# Antibody substitutions against a bacterial DUF86 domain-containing protein

The antibody Fv covers a largely helical surface of a bacterial DUF86 domain-containing protein, spanning the C-terminal helix and a neighbouring loop. All structures and binding effects here are computed predictions, not experimental results.

Target sequence: MINKTLIKDRLVLLDNYLDALRSLASLPKNAFMSDKRNAAATESFLRRSLEAIFDIGRHILAKSGRMDMAAEYKAIAKGLEDIGVVDTALSEKLVQMAGYRNRLVHMYGIISDEELYDIITTELGDIREFIAAIKEYIN

Starting Fv: VH: DVQLQESGPSLVKPSQTLSLTCSVTGDLIDVLLWSWIRKFPGNRLEYMGYVSLDRPLNYNPSLKSRISITRDTSKNQYYLDLNSVTTEDTATYYCANRNPRYWGQGTLVTVSA VL: DIVLTQSPATLSVTPGNSVSLSCRASQSVSRHVHWYQQKSHESPRLLIKAAFEPASGIPSRFSGSGSGTDFTLSINSVETEDFGMYFCQQALNRLRTFGGGTKLEIK

A model of the two together, with the target as the first chain:
């Protein structure tokens, strides 16, 4: 049985992280780059957002009898597509997000402040799309 | 619950722009994605496209050069503009969320001289 | 791009009997098939999402099955209120497409 309250609580966290990321993305590039705290905050909120996304996905797969696809983030993305929760386009973006989460966790310091800025100014729409897909699924 | 209501003209002349409004009320307004779907005479349904708050619009390729779907969040309204209509655009037009699960009542638009 | 073929085009049934409606996709759509009912002068109503998950408030006599390319909507013990049009729809990619429909009518 899917726990809608747990999912809704995670979606609230994700909305809050997105608000913080949008605030950072609203800075001009030179203002963002001039304060190393901006990149640090971006890294933290982006990582937390990706973790929340895949936690929601894992929960849905577990309650749908698909724990076989819950072992790693890329499998979670494909599992959500397989059971009809996300379409192919969003699944492909989730696979890309899994790659970024691995880089943020394991390869910190290789991701430049400029790449972080590019991500939050061009790619946050995919996170909003995930939120919409989950809300469509659980409502 | 969510309620949708289409409004606009029931008759449009060929070569003009068909413009419809969808008014949305209820809970879930801020969380769902919104679309336009039409049903032709003979019961064929066509998904026209949907709009997202943060992403480029997703239009049916067969309509891409003629269609525009826009929104006014302050009024909770979504709009369809379909340019250069012909008699083949005669259909019942529905606004709906993306799935779709929630549908408006539909409005018949006839294109004729 | 993804064509959904529904069969039969018309299905006549005596109330109380059970029926199955077919939807075939031109390529695999996994479980991304939704089923809709549309009665005369009404808007479409979502019956089944993701191949077999009933929508909220849908009577238990409606069920869906299938994956990949072949999908079935089953109605156990058809009631008089069930007559009307039935459509399948794929939502695998951003371009959603509908089947041509099956008309369920009284025999």
């Amino acid at each position: 049985m899917i726990n809608k309250t747990l999912i809704k609580d995670r979606l609230v966290l994700l909305d809050n992280y997105l608000d913080a990321l949008r605030s950072l993305a609203s800075l001009p590039k030179n203002a963002f780059m001039s304060d190393k705290r901006n990149a640090a905050a971006t890294e933290s909120f982006l990582r937390r957002s990706l973790e929340a996304i895949f936690d929601i996905g894992r929960h849905i797969l577990a309650k749908s009898g698909r724990m076989d696809m819950a072992a790693e983030y890329k499998a979670i993305a494909k599992g959500l597509e397989d059971i009809g929760v996300v379409d192919t386009a969003l699944s492909e973006k989730l696979v890309q997000m899994a790659g970024y989460r691995n880089r943020l966790v394991h390869m910190y310091g290789i991701i430049s402040d400029e790449e972080l800025y590019d991500i939050i100014t061009t790619e946050l729409g995919d996170i909003r799309e995930f939120i919409a897909a989950i809300k469509e699924y659980i409502n | 619950d969510v309620q949708l209501q289409e409004s606009g003209p029931s008759l449009v002349k060929p070569s003009q722009t068909l413009s419809l409004t969808c008014s949305v009320t209820g809970d879930l307004i801020d969380v769902l994605l919104w679309s336009w779907i039409r049903k032709f005479p003979g019961n064929r349904l066509e998904y026209m496209g949907y709009v997202s708050l943060d992403r480029p619009l997703n239009y049916n390729p067969s309509l891409k050069s003629r269609i525009s779907i826009t929104r006014d969040t302050s009024k909770n309204q979504y709009y369809l503009d379909l340019n250069s209509v012909t008699t083949e655009d005669t259909a019942t037009y529905y606004c709906a969320n993306r799935n779709p699960r929630y549908w408006g009542q539909g409005t018949l638009v006839t294109v004729s001289a | 791009d993804i064509v959904l073929t529904q069969s039969p085009a018309t299905l006549s049934v005596t109330p109380g009997n059970s029926v199955s409606l077919s939807c075939r996709a031109s390529q695999s759509v996994s479980r991304h098939v939704h089923w809709y009912q549309q009665k005369s002068h009404e808007s479409p109503r979502l019956l089944i999402k993701a191949a077999f998950e009933p929508a909220s408030g849908i009577p238990s006599r409606f069920s869906g099955s299938g994956s990949g390319t072949d999908f079935t909507l089953s109605i156990n013990s058809v009631e008089t209120e069930d007559f009307g049009m039935y459509f399948c729809q794929q939502a695998l990619n951003r371009l959603r497409t509908f089947g041509g429909g099956t008309k369920l009518e009284i025999k």

Numbering is sequential along each chain. Each trial is compared with the parent sequence, the best design up to that point.

## VH V31->N/L53->A

VH V31, in CDR-H1, packs against target K135, while VH L53, in CDR-H2, grazes target R128. What follows from V31->N/L53->A?

The design ranks far better and becomes the parent sequence. VH N31 only brushes target R128 and K135, and VH A53 stays marginal. VH R98 gains packing on target E136, while VL H32 loses a hydrogen bond. These modest changes do not explain so large a gain.

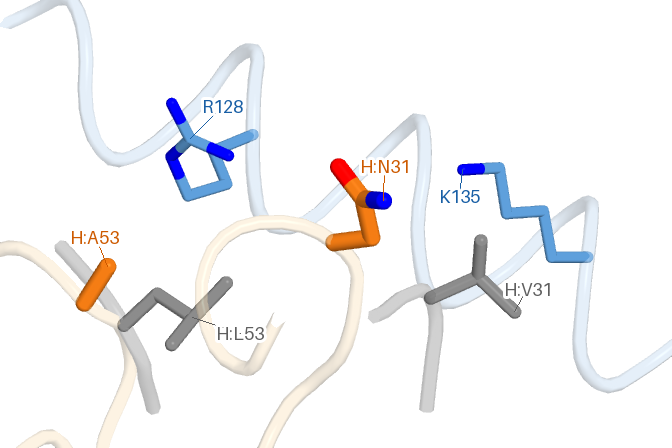
VH V31->N/L53->A near target R128 and K135, with old side chains gray, new ones orange and target residues blue. Here and below, any dashes link polar atoms that lie close in one sampled model; the text follows the consensus of the predictions, so the two can differ.

## VL V33->L/L92->H

VL V33, in CDR-L1, has no steady target contact, and VL L92, in CDR-L3, hydrogen-bonds through its backbone to target T88. How does V33->L/L92->H fare?

The predicted effect is strongly negative. VL H92 keeps the backbone bonds and VL L33 remains out of contact. The contacts offer no explanation, though either substitution might disturb loop packing.

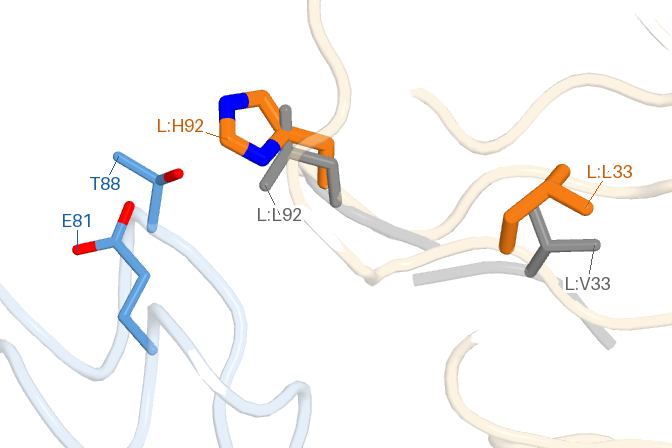
VL V33->L/L92->H with target E81 and T88.

## VH S52->D/VL R96->T

VH S52, in CDR-H2, lightly touches target R128, and VL R96, in CDR-L3, forms a salt bridge with target D87. What if they become aspartate and threonine?

This variant ranks far worse. No reliable pose emerges, but removing a positive charge and adding a negative one plausibly suits this acid-rich surface poorly.

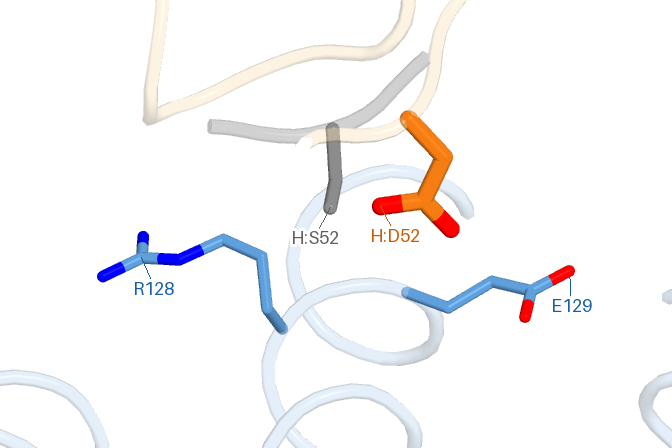
VH S52->D with target R128 and E129.

## VH D30->H/L57->M

The backbone of VH D30, in CDR-H1, hydrogen-bonds to target R128, while VH L57, in CDR-H2, skims target E129. Does D30->H/L57->M help or hurt?

The result is a poorer predicted binder. VH H30 only grazes R128, and VH M57 has no steady contact. Losing the backbone bond may outweigh the contacts that VH R55 and R101 gain.

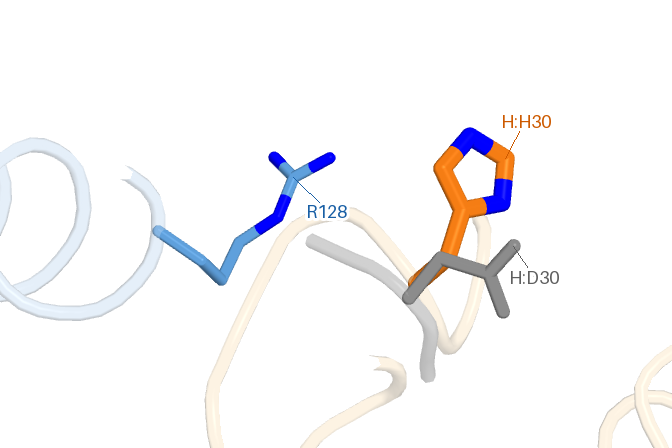
VH D30->H beside target R128.

## VH D30->Y/VL E53->R

VH D30 has its backbone bond to target R128, and VL E53, in CDR-L2, hydrogen-bonds to target Y137. What do tyrosine and arginine do in their places?

The predicted effect is positive, and both substitutions enter the parent sequence. VH Y30 keeps the backbone bond and adds packing and hydrogen bonds with target R22 and R128. VL R53 bonds to the backbone of target Y137 and packs against that residue, as VL A50 now does. Broader contact and the removal of two negative charges could each contribute.

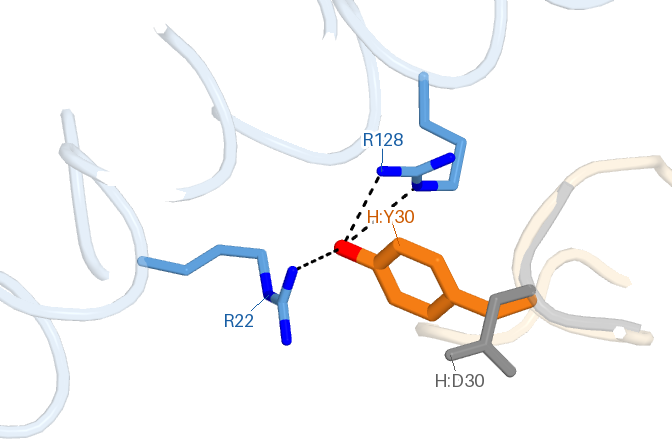
VH D30->Y with target R22 and R128.

## VH Y50->K/VL R96->S

VH Y50, in CDR-H2, brushes target D87 and E129, while VL R96 pairs with D87. How does Y50->K/R96->S compare?

It ranks worse. VH K50 takes over the D87 salt bridge and VL S96 loses contact, but VH R98 also loses its bridge to target E129. Supplying the charge from another position apparently fails to preserve the surrounding network.

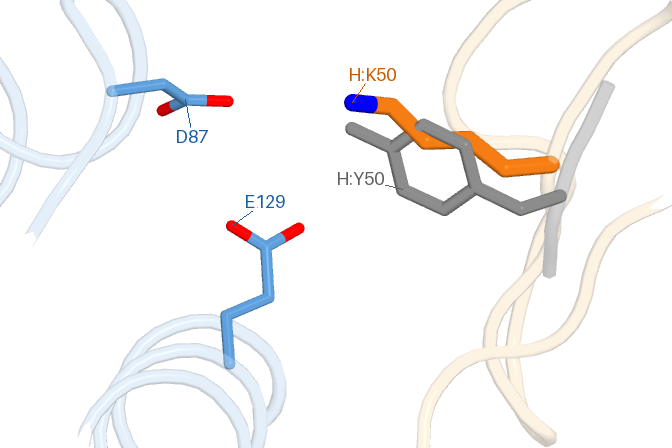
VH Y50->K with target D87 and E129.

## VH L33->R/VL R31->V

VH L33, in CDR-H1, rests on target A132, and VL R31, in CDR-L1, on target I83. What happens with L33->R/R31->V?

The design is a far poorer predicted binder. VL V31 still packs on I83, but the pose shifts. VH R33 forms salt bridges with target E129 and E136, while VH R98 abandons both for target D87. The new arginine probably displaces one that was already well placed.

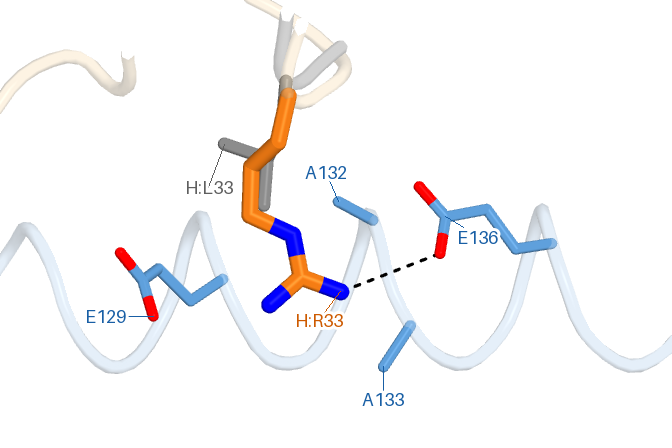
VH L33->R among target E129, A132, A133 and E136.

## VH Y30->T/VL R31->V

VH Y30 packs and hydrogen-bonds with target R22 and R128, and VL R31 lies against target I83. What is the effect of Y30->T/R31->V?

The ranking is about the same, so the parent sequence stays. VH T30 retains only the backbone bond to R128, and VL V31 maintains the I83 packing. The tyrosine ring therefore seems dispensable, and the preceding trial's loss more likely came from VH L33->R.

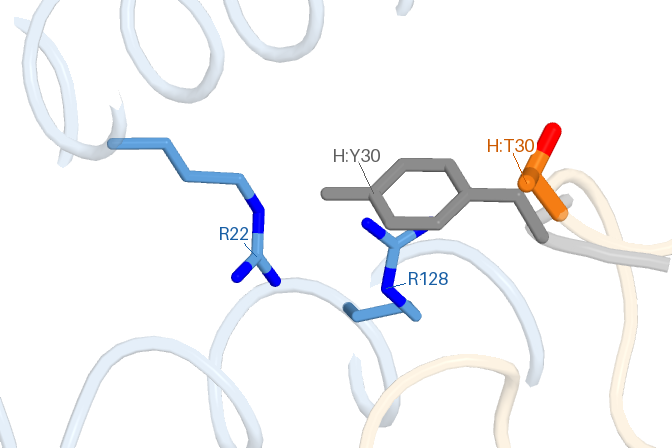
VH Y30->T with target R22 and R128.

## VL N93->H/R94->T

In CDR-L3, VL N93 grazes target D87, while VL R94 packs on target A89 and forms a salt bridge with target E129. Where does N93->H/R94->T rank?

It ranks roughly level with the parent sequence and is not kept. VL H93 loses contact, VL T94 only skims A89, and both VL position 94 and VH R98 lose their E129 bridges. New packing by VH L57 and VL L92 may compensate.

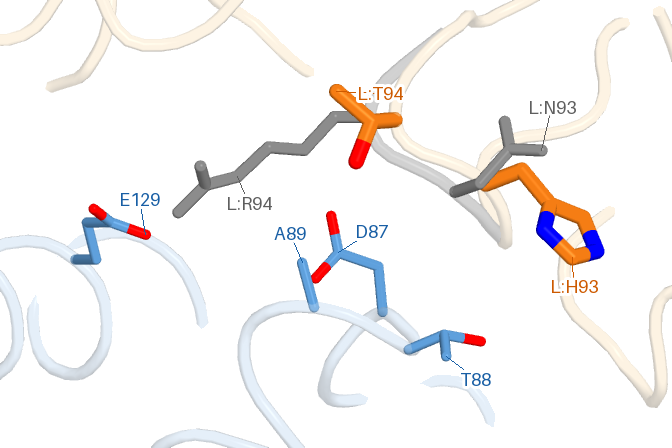
VL N93->H/R94->T with target D87, T88, A89 and E129.

## VH R98->Q/VL L92->R

VH R98, in CDR-H3, forms salt bridges with target E129 and E136, and VL L92 bonds backbone to backbone with target T88. What does R98->Q/L92->R do?

The predicted effect is negative. VL R92 adds a salt bridge to target E81 and further bonds to T88, but VH Q98 has no steady contact. The gains probably cannot replace an arginine serving two glutamates.

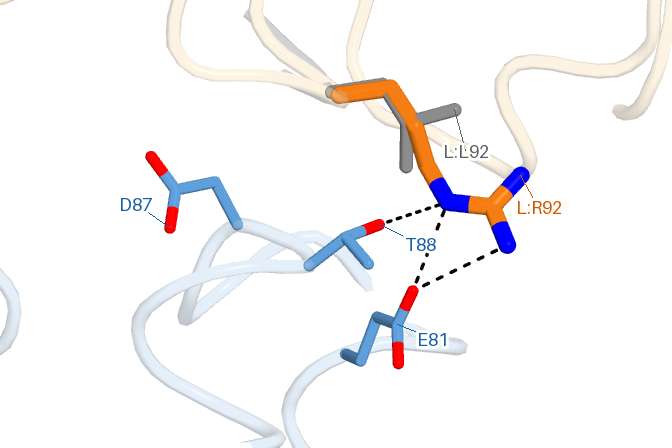
VL L92->R with target E81, D87 and T88.

## VH R98->L/VL L92->D

Starting again from VH R98 on target E129 and E136, and VL L92 on target T88, how do leucine and aspartate perform?

They rank far worse, and no dependable pose is found. Leucine cannot form salt bridges, and aspartate may be repelled by target E81 and D87.

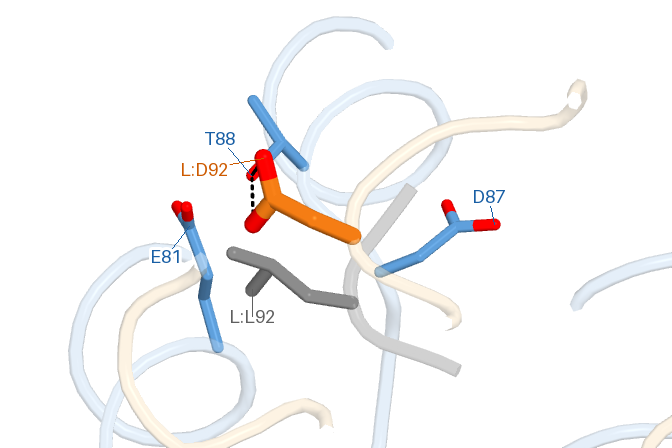
VL L92->D with target E81, D87 and T88.

## VH N99->S/VL R31->V

VH N99, in CDR-H3, packs against target E136, and VL R31 against target I83. What comes of N99->S/R31->V?

The predicted effect is about neutral, leaving the parent sequence in place. VH S99 only brushes E136, and VL R96 loses its bridge to target D87. VL V31 again packs on I83, suggesting that this nonpolar contact needs no charge.

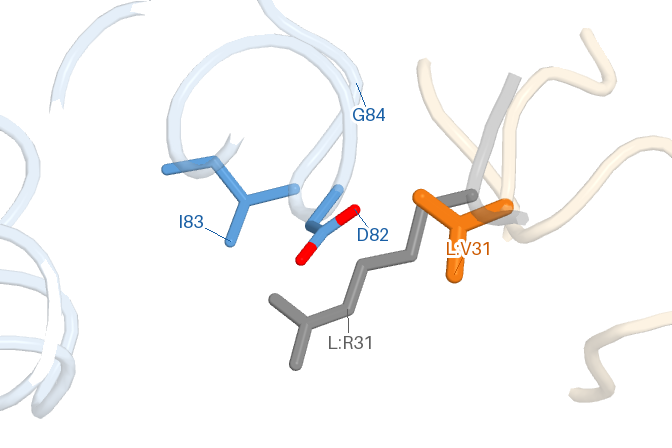
VL R31->V with target D82, I83 and G84.

## VH R101->P/VL L92->I

VH R101, in CDR-H3, makes only glancing contact with target N139, while VL L92 holds its backbone bond to target T88. How does R101->P/L92->I turn out?

It is a poorer predicted binder. VH P101 still grazes N139 and VL I92 keeps the bond, but VH R98 stops packing on target E136. Proline may reshape CDR-H3, although isoleucine could share the cost.

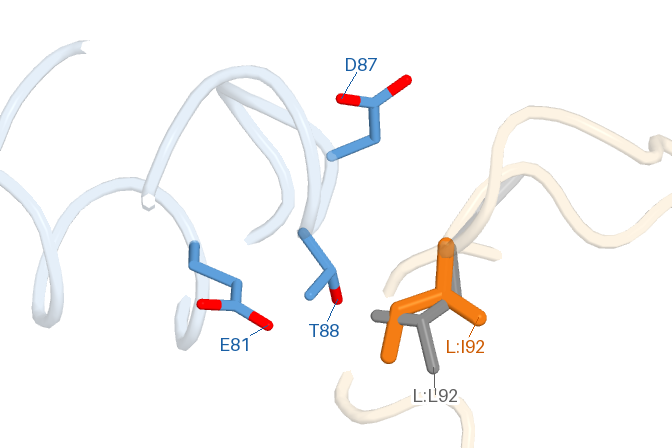
VL L92->I with target E81, D87 and T88.

## VH N99->T/VL S56->Y

VH N99 packs on target E136, whereas VL S56, in CDR-L2, has no steady target contact. What is predicted for N99->T/S56->Y?

The ranking hardly changes, and neither substitution is kept. VH T99 hydrogen-bonds to E136, VL Y56 stays out of contact, and VL R96 loses its bridge to target D87. VH position 99 appears to tolerate small polar residues.

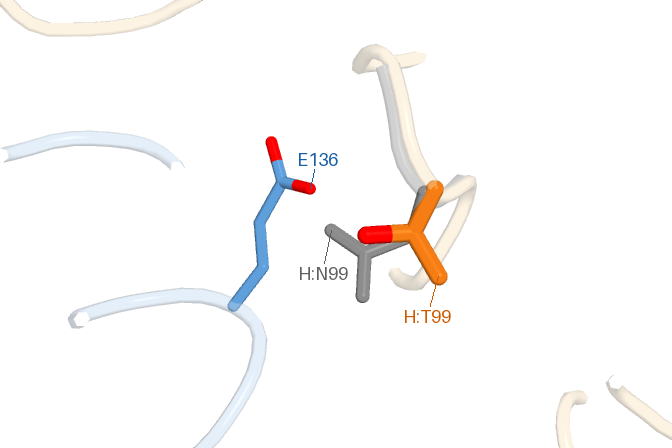
VH N99->T beside target E136.

## The final design

The best design carries VH D30->Y/V31->N/L53->A and VL E53->R. It ranks far better than the start and has a confidently predicted interface.

Final Fv: VH: DVQLQESGPSLVKPSQTLSLTCSVTGDLIYNLLWSWIRKFPGNRLEYMGYVSADRPLNYNPSLKSRISITRDTSKNQYYLDLNSVTTEDTATYYCANRNPRYWGQGTLVTVSA VL: DIVLTQSPATLSVTPGNSVSLSCRASQSVSRHVHWYQQKSHESPRLLIKAAFRPASGIPSRFSGSGSGTDFTLSINSVETEDFGMYFCQQALNRLRTFGGGTKLEIK

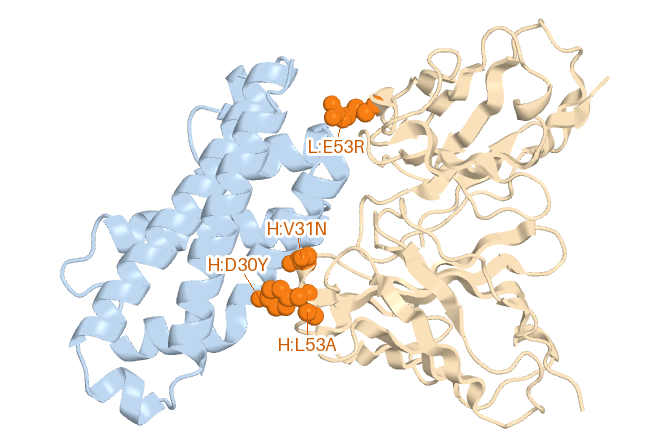
The final complex, with the target pale blue, the binder pale orange and side chains that differ from the start as orange spheres.

## What the target wants

The predictions favor well-placed positive charges facing the target's acids: VH R98 at E129 and E136, VH R55 at D126, and VL R96 at D87. Every replacement of VH R98 or VL R96 accompanies a loss, although individual bridges sometimes disappear without a penalty.

Elsewhere they favor leucine at VH 33 against target A132, and tyrosine or threonine at VH 30, preserving the backbone bond to target R128. VL K49 and R53 supply hydrogen bonds to the backbone around target Y137. VL 92 does best as leucine, with its backbone bonded to target T88. VL 31 accepts arginine or valine, and VH 99 accepts asparagine, serine or threonine.

The predictions disfavor a competing arginine at VH 33, added acids at VH 52 or VL 92, and proline at VH 101. Because every trial pairs two substitutions, these single-position preferences remain inferences.